# Substitutions in a nanobody against dolichol-P-glucose synthetase

The starting design is a nanobody that rests mainly through its CDR3 loop on dolichol-P-glucose synthetase from Candidatus Gottesmanbacteria.

Target: MQNHLSVVVPCYNEEQNIRLGALDKVARYMESQKYLWEVLIVDDGSIDESPQLIKKFISSNGQKHFRLLEREHQGKAGTVIAGMLAANGRYILFSDLDQATPLDQVEKLLPFIEKGYDIMIGSRKDREY

Starting design: QVQLQESGGGLVQAGGSLRLSCAASGRIDGLVVLGWFRQAPGKEREFVAAVLVSEGSTYYADSVKGRFTISRDNAKNTVFLQMNSLKPEDTAVYYCAGLRLHLSGSGVLFERYWGKGTQVTVSS

Folding the sequences together gives this model.
């Protein structure tokens, strides 16, 4: 069974954000979704407690849809590529741990993408009356 | 509504070579990655090789590095997988895969497309 959405979360020395509940926020949002999903955290060789904290989070309380991929430090571009290659969702979204907007934006975008609505509006959106 | 069509699979003896092709058609604007995955019976689909469409960088799974080469014909939106020094453990259905970019105002979303697959069987 294929996931509908893979949320790929790059991570490098994010100990503070994890301790403040960043992963718990992601879990709360995703657990309310009605589609199949996964969260793939791609650790870019953190030297702080990030990997340990992520593993503890995943092992607790039924976090079966979260995965951790640990890599040697190679920078953001390598982290993105590793996530694309490891994710199994039909759609793949990259979301930083500070989660500026991406998760609630997915809810707005997926219905249009699933109906074949193109992102050709990258220039200017036509006005609706 | 990207269509991916594979060809070139078949039966080959260990140590032999095969070349797979994948032609991309349809709404190919926004394709950013083309590549190959494979699935052996009873196993998960696994990454084999990929190329970034815009700048040509290539990536390989460790198990095929040095034996397989991915290449691309920019004029025809076709990607190839040259498979040399084939081993029985390379036996699988090989899938062409594509990632198409969808931009939002503040996010980046990719849609993944699969071909129907082509069988590669390597006999000992």
């Amino acid at each position: 069974m294929q996931n509908h959405l893979s949320v790929v979360v790059p991570c490098y020395n994010e100990e503070q954000n994890i301790r403040l509940g960043a992963l718990d926020k992601v879990a709360r949002y995703m657990e309310s979704q009605k589609y199949l999903w996964e969260v793939l955290i791609v650790d870019d060789g953190s030297i702080d407690e990030s990997p340990q904290l992520i593993k503890k989070f995943i092992s607790s309380n039924g976090q079966k849809h979260f995965r951790l991929l640990e890599r040697e430090h190679q920078g953001k571009a390598g982290t993105v590529i590793a996530g694309m290659l490891a994710a199994n969702g039909r759609y793949i979204l990259f979301s930083d741990l500070d989660q500026a907007t991406p998760l609630d934006q997915v809810e707005k975008l997926l219905p249009f993408i699933e109906k074949g609505y193109d992102i050709m509006i990258g220039s200017r959106k036509d006005r609706e009356y | 509504q990207v269509q991916l069509q594979e060809s070139g699979g078949g039966l080959v003896q260990a140590g032999g070579s095969l070349r797979l092709s994948c032609a991309a058609s349809g709404r190919i604007d926004g394709l950013v990655v083309l590549g190959w995955f494979r699935q052996a019976p009873g196993k998960e689909r696994e990454f084999v090789a990929a190329v970034l469409v815009s700048e040509g960088s290539t990536y390989y799974a460790d198990s095929v590095k040095g034996r397989f080469t991915i290449s691309r014909d920019n004029a025809k939106n076709t990607v190839f997988l040259q498979m040399n020094s084939l081993k029985p453990e390379d036996t699988a259905v090989y899938y062409c895969a594509g990632l198409r970019l969808h931009l939002s105002g503040s996010g980046v979303l990719f849609e993944r497309y699969w071909g129907k697959g082509t069988q590669v069987t390597v006999s000992s």

All structures and binding outcomes here are computed predictions, not measurements. Numbering is sequential along each chain, and residues belong to the binder unless marked as the target's.

Phe110 and Arg112 pair backbones with target Ile92 and Arg90, along a strand and its preceding loop. Tyr59, Leu99 and Phe47 cover a hydrophobic helical patch formed by target Ile81, Met84 and Leu85. Arg27 and Arg100 form salt bridges with target Asp118. This design is the first reference.

## Leu99Tyr + Gly107Thr + Glu111Arg

These substitutions send computed affinity sharply up. Tyr99 keeps leucine's contact with target Met84 and also reaches target Leu85 and Ile92, while Thr107 newly meets target Thr101. Arg111 trades a salt bridge with target Arg90 for a hydrogen bond to the backbone of target Ile113. Broader hydrophobic coverage may contribute, although no substitution is isolated. This design becomes the reference.

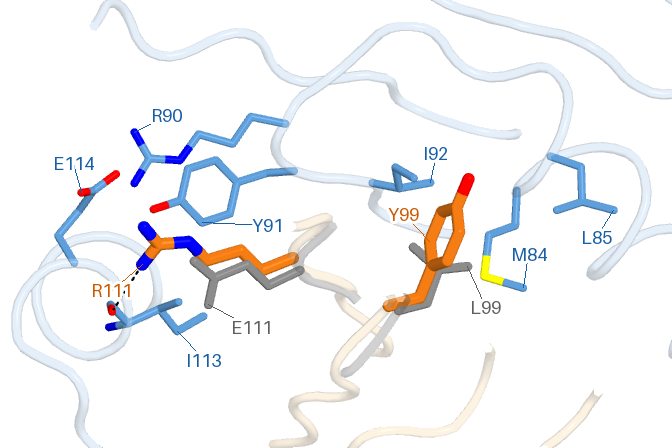
Glu111Arg and Leu99Tyr, with old side chains gray and new ones orange, beside target Met84, Leu85, Arg90 and Ile113 in blue. Each close-up shows one of several predicted models, with close polar atoms joined by dashes; the text goes by what most predictions agree on, which may be fewer bonds.

## Tyr99Pro + Arg100Pro + Leu103Phe

Predicted affinity for this variant falls steeply, and its placement is too uncertain to assign contacts. The substitutions remove the Tyr99 ring and the Arg100 charge, and enlarge the residue that lay against target Met120. Consecutive prolines may also distort CDR3.

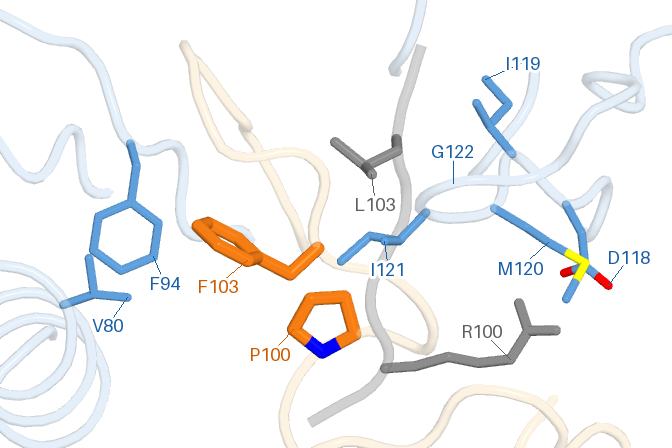
Leu103Phe and Arg100Pro laid onto the reference pose, near target Asp118, Ile119 and Met120.

## Ile28Thr + Arg112Thr

This pair makes the modelled binder hold the target more tightly. Thr112 gives up arginine's bonds to target Ala87 and Asn88, keeps those to target Gly89 and Arg90, and adds packing against target Ile92. A short, beta-branched residue plausibly suits this strand-like pairing. Position 28 makes no lasting contact before or after, but an indirect effect remains possible. Both substitutions enter the reference.

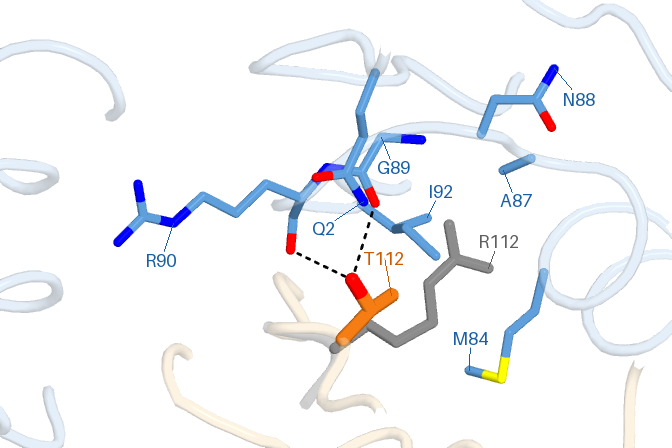
Arg112Thr beside target Asn88, Gly89, Arg90 and Ile92.

## Ser54Ile + His102Leu

Relative to the reference, this pair is expected to be about neutral for binding. Position 54 stays out of contact. Leu102 loses histidine's hydrogen bonds to target Asp118 and Ile119 but adds packing against target Tyr91, perhaps an even exchange. The reference is unchanged.

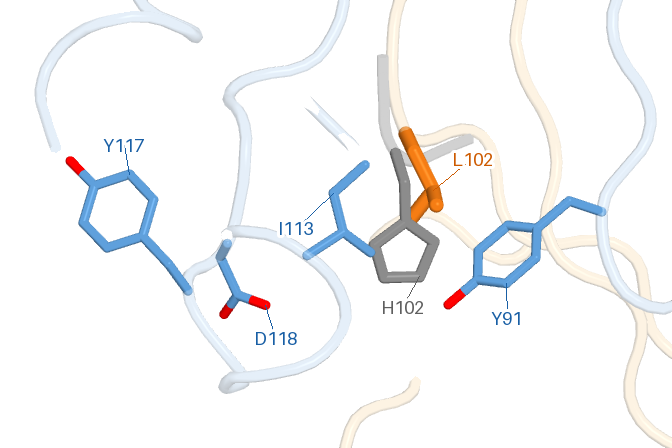
His102Leu among target Tyr91, Ile113, Tyr117 and Asp118.

## Arg100Leu + Thr107Tyr

Here computed affinity is down. Tyr107 lies against target Leu93 and Leu109, where threonine only grazed the surface, but Leu100 cannot keep the salt bridge to target Asp118. The lost charge pair or the added bulk may outweigh the new packing.

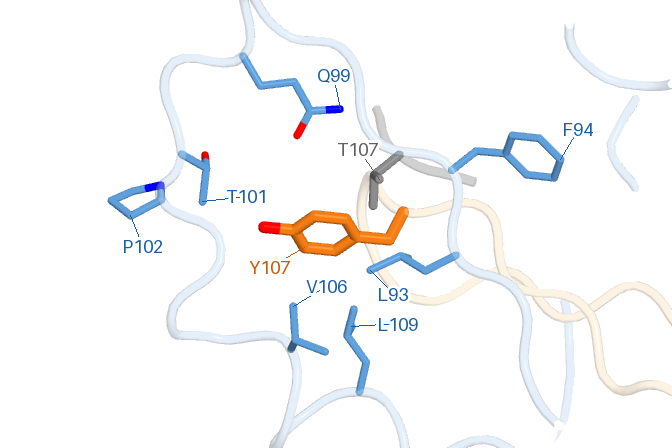
Thr107Tyr near target Leu93, Thr101 and Leu109.

## Arg27Gly + Leu109Met + Arg111Leu

Predicted affinity for this design drops. Met109 adds contact with target Val106, and Leu111 removes a like charge beside target Arg90. However, Gly27 forfeits arginine's links to target Gly116 and Asp118, and the binder shifts, which may cost more than those changes gain.

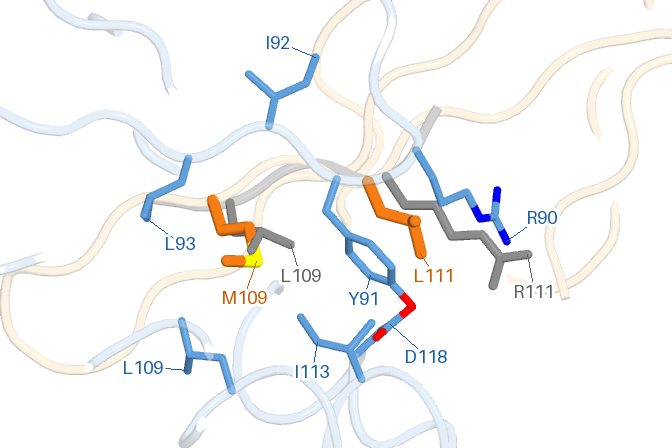
Leu109Met and Arg111Leu near target Arg90, Tyr91 and Leu93.

## Tyr99Phe + Ser104Gly + Gly105Asn

These changes weaken the binder's predicted grip. Phe99 retains tyrosine's packing partners, Gly104 loses serine's backbone bonds to target Ile119 and Ile121, and Asn105 only brushes target Arg127. The missing hydroxyl or a looser loop could be responsible.

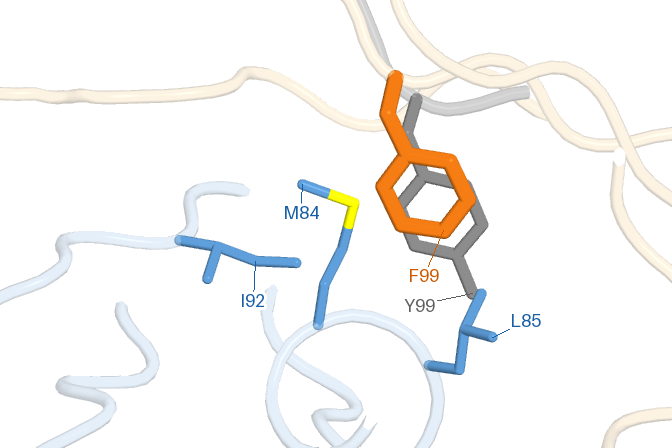
Tyr99Phe beside target Met84, Leu85 and Ile92.

## Tyr59Phe + Tyr99Ser + Gly105Tyr

This combination is expected to be very detrimental to binding, and no reliable pose emerges. In the reference, Tyr59 meets target Ile81 and Gly105 skims target Ile121. Serine is probably too small to replace the Tyr99 ring, and tyrosine may not fit where glycine sat.

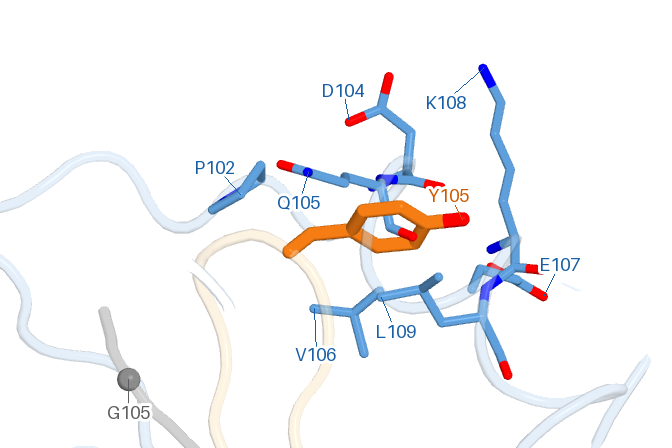
Gly105Tyr laid onto the reference pose, near target Gln105, Val106 and Leu109.

## Val33Phe + Ser104Asp

With this pair, computed affinity is far lower. Phe33 reaches target Ile81 as well as Met84, but the binder moves: Ala50 and Tyr99 leave target Leu85, and Leu52 leaves target Ile81. This suggests crowding. Asp104 also loses serine's backbone bonds and puts a charge against hydrophobic target Leu109 and Ile119.

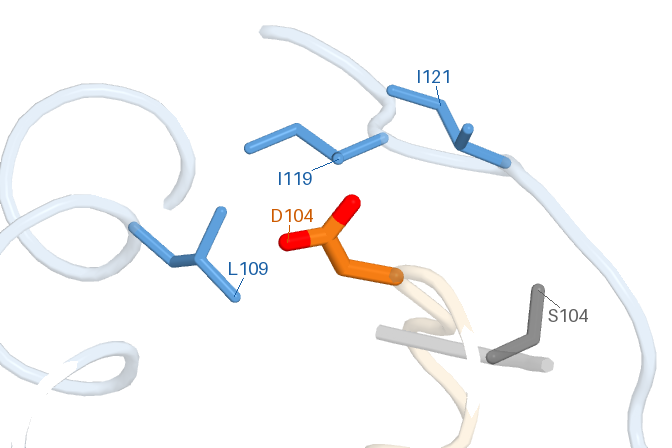
Ser104Asp near target Leu109, Ile119 and Ile121, with the reference laid onto the new pose.

## Val33Phe + Ser106Met + Arg111Gln

Predicted affinity for this variant goes down. Gln111 sheds arginine's charge and hydrogen-bonds to target Tyr91, but Met106 loses the backbone bond to target Ile121. Ala50 and Leu52 again lose their helix contacts, consistent with Phe33 acting as a wedge.

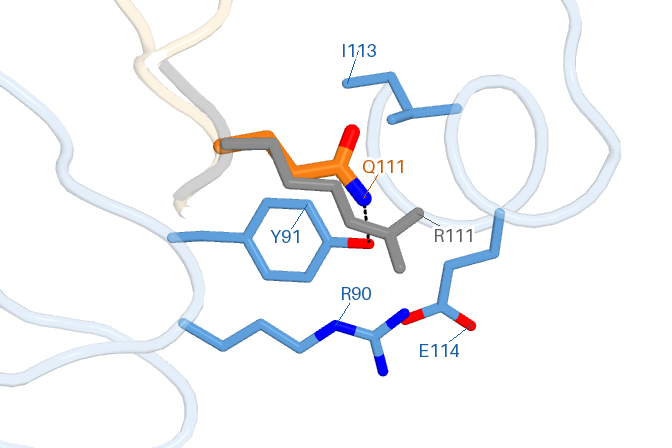
Arg111Gln beside target Arg90, Tyr91 and Ile113.

## Phe110Ser + Arg111Lys

This pair loosens the modelled hold on the target. Lys111 preserves the positive charge beside target Arg90. Ser110 keeps the backbone bond to target Ile92 but no longer reaches target Met84, suggesting that the ring supplies something backbone pairing cannot.

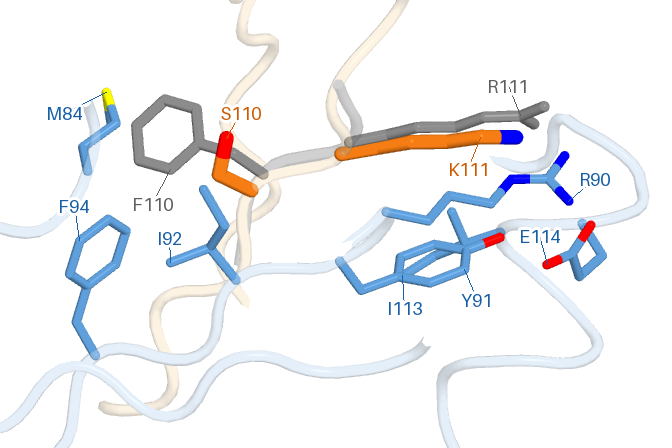
Phe110Ser and Arg111Lys near target Met84, Arg90, Ile92 and Phe94.

## Tyr99Phe + Arg100Tyr + Val108Ile

Against the reference, these substitutions are expected to impair binding. Phe99 again keeps the same partners, but Tyr100 loses the salt bridge to target Asp118. Ile108 retains valine's backbone bond to target Phe94 without its packing. Either loss may matter, as may the hydroxyl at 99.

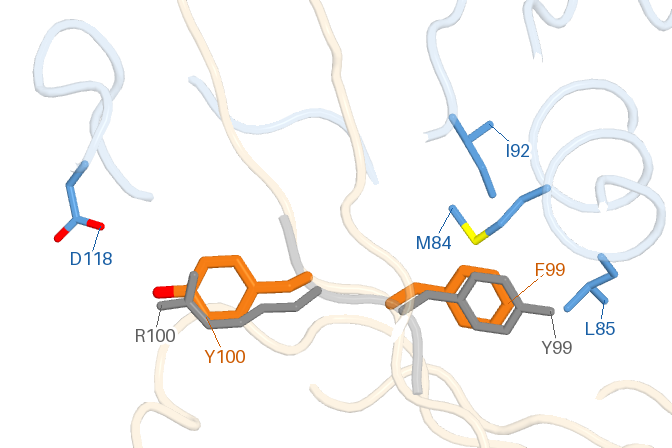
Tyr99Phe and Arg100Tyr with target Met84, Leu85, Ile92 and Asp118.

## Val33Trp + Phe110Val

Computed affinity is sharply down. Trp33 gains target Ile81 while Ala50 and Leu52 lose their helix contacts, as with Phe33. Val110 stays on the target strand but loses target Met84. The design plausibly has too much bulk at one position and too little at the other.

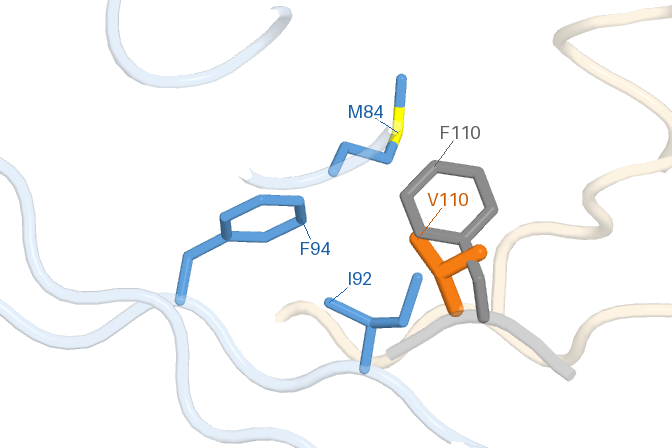
Phe110Val beside target Met84, Ile92 and Phe94.

## His102Leu + Ser104Gly + Val108Leu

Predicted affinity for this design goes up. The binder shifts, and Leu102 exchanges histidine's polar contacts for packing against target Tyr91 and Tyr117. Gly104 releases its backbone bonds, while Leu108 keeps valine's bond and packing with target Phe94. His102Leu and Ser104Gly appeared earlier in designs that did not improve, so the gain may depend on the combination; the contacts alone do not explain it. This design becomes the reference.

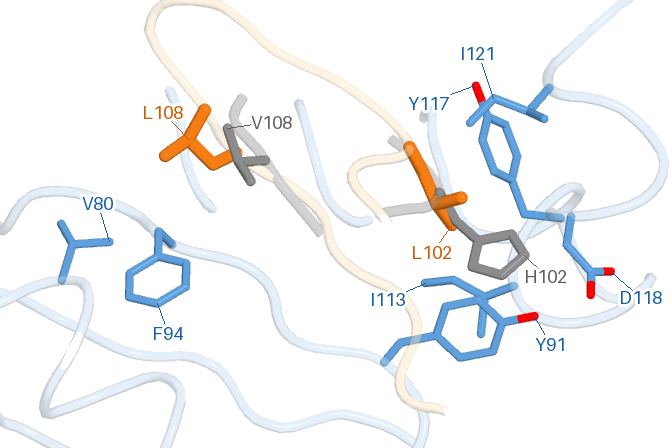
His102Leu and Val108Leu near target Tyr91, Phe94 and Tyr117.

## Arg100Pro + Leu102Arg + Thr112Ser

These changes greatly weaken predicted binding. Arg102 loses leucine's contacts with the target tyrosines, and Ser112, lacking threonine's methyl group, no longer packs against target Ile92. Arg100 made only glancing contact in the reference, so any harm from proline may come through loop shape. The pose also moves.

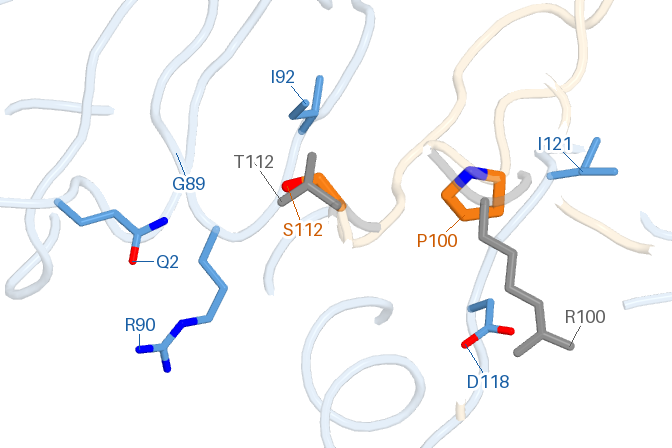
Thr112Ser and Arg100Pro near target Arg90, Ile92 and Asp118.

## Tyr99Ile + Thr112Leu + Tyr113Arg

This set is expected to be strongly detrimental to binding. Ile99 keeps target Met84 but loses target Leu85 and Ile92. Leu112 meets target Asn88 instead of Ile92, and Arg113 loses a faint contact with target Asp118. Uncovering the hydrophobic patch is a plausible cause.

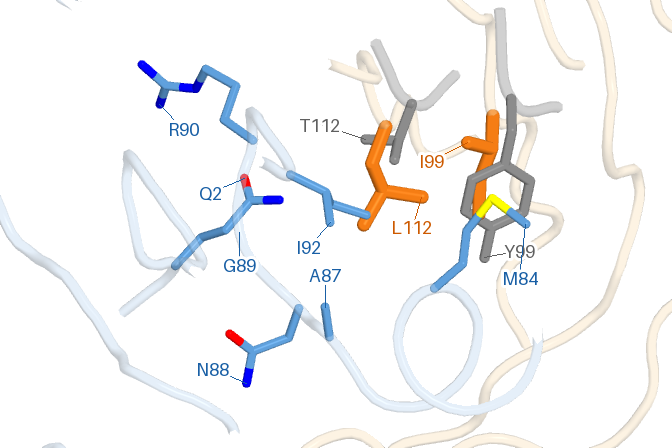
Thr112Leu and Tyr99Ile near target Met84, Asn88 and Ile92.

## Ile28Thr + Leu99Tyr + His102Leu + Ser104Gly + Gly107Thr + Val108Leu + Glu111Arg + Arg112Thr

The best design carries these substitutions. Its interface is confidently modelled, and it is predicted to bind far better than the start.

Final design: QVQLQESGGGLVQAGGSLRLSCAASGRTDGLVVLGWFRQAPGKEREFVAAVLVSEGSTYYADSVKGRFTISRDNAKNTVFLQMNSLKPEDTAVYYCAGYRLLLGGSTLLFRTYWGKGTQVTVSS

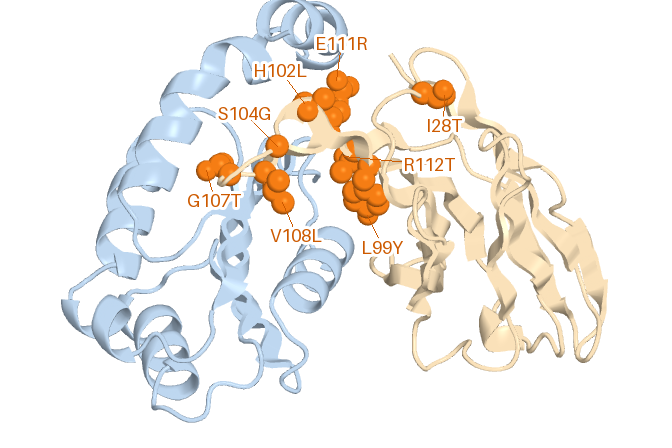
The final complex, with the target pale blue, the binder pale orange and substituted side chains as orange spheres.

The predictions favor a CDR3 whose backbone pairs with target Phe94, Ile92 and Arg90 through positions 108, 110 and 112. The favored side chains there are leucine, a phenylalanine that reaches target Met84, and a compact threonine. Tyr99 spans the target helix and strand, and every design replacing it fares worse, though always alongside other changes.

Around this core, the predictions favor leucines at 102, 103 and 109, and a small Val33 that leaves room for its neighbors on the target helix. Arg111 bridges to target Asp118 in the final pose despite nearby target Arg90. The changes to avoid, as far as these combined substitutions show, are large aromatics at 33, small residues at 99 or 110, aspartate at 104, prolines early in CDR3, and removal of Arg27 or Arg100.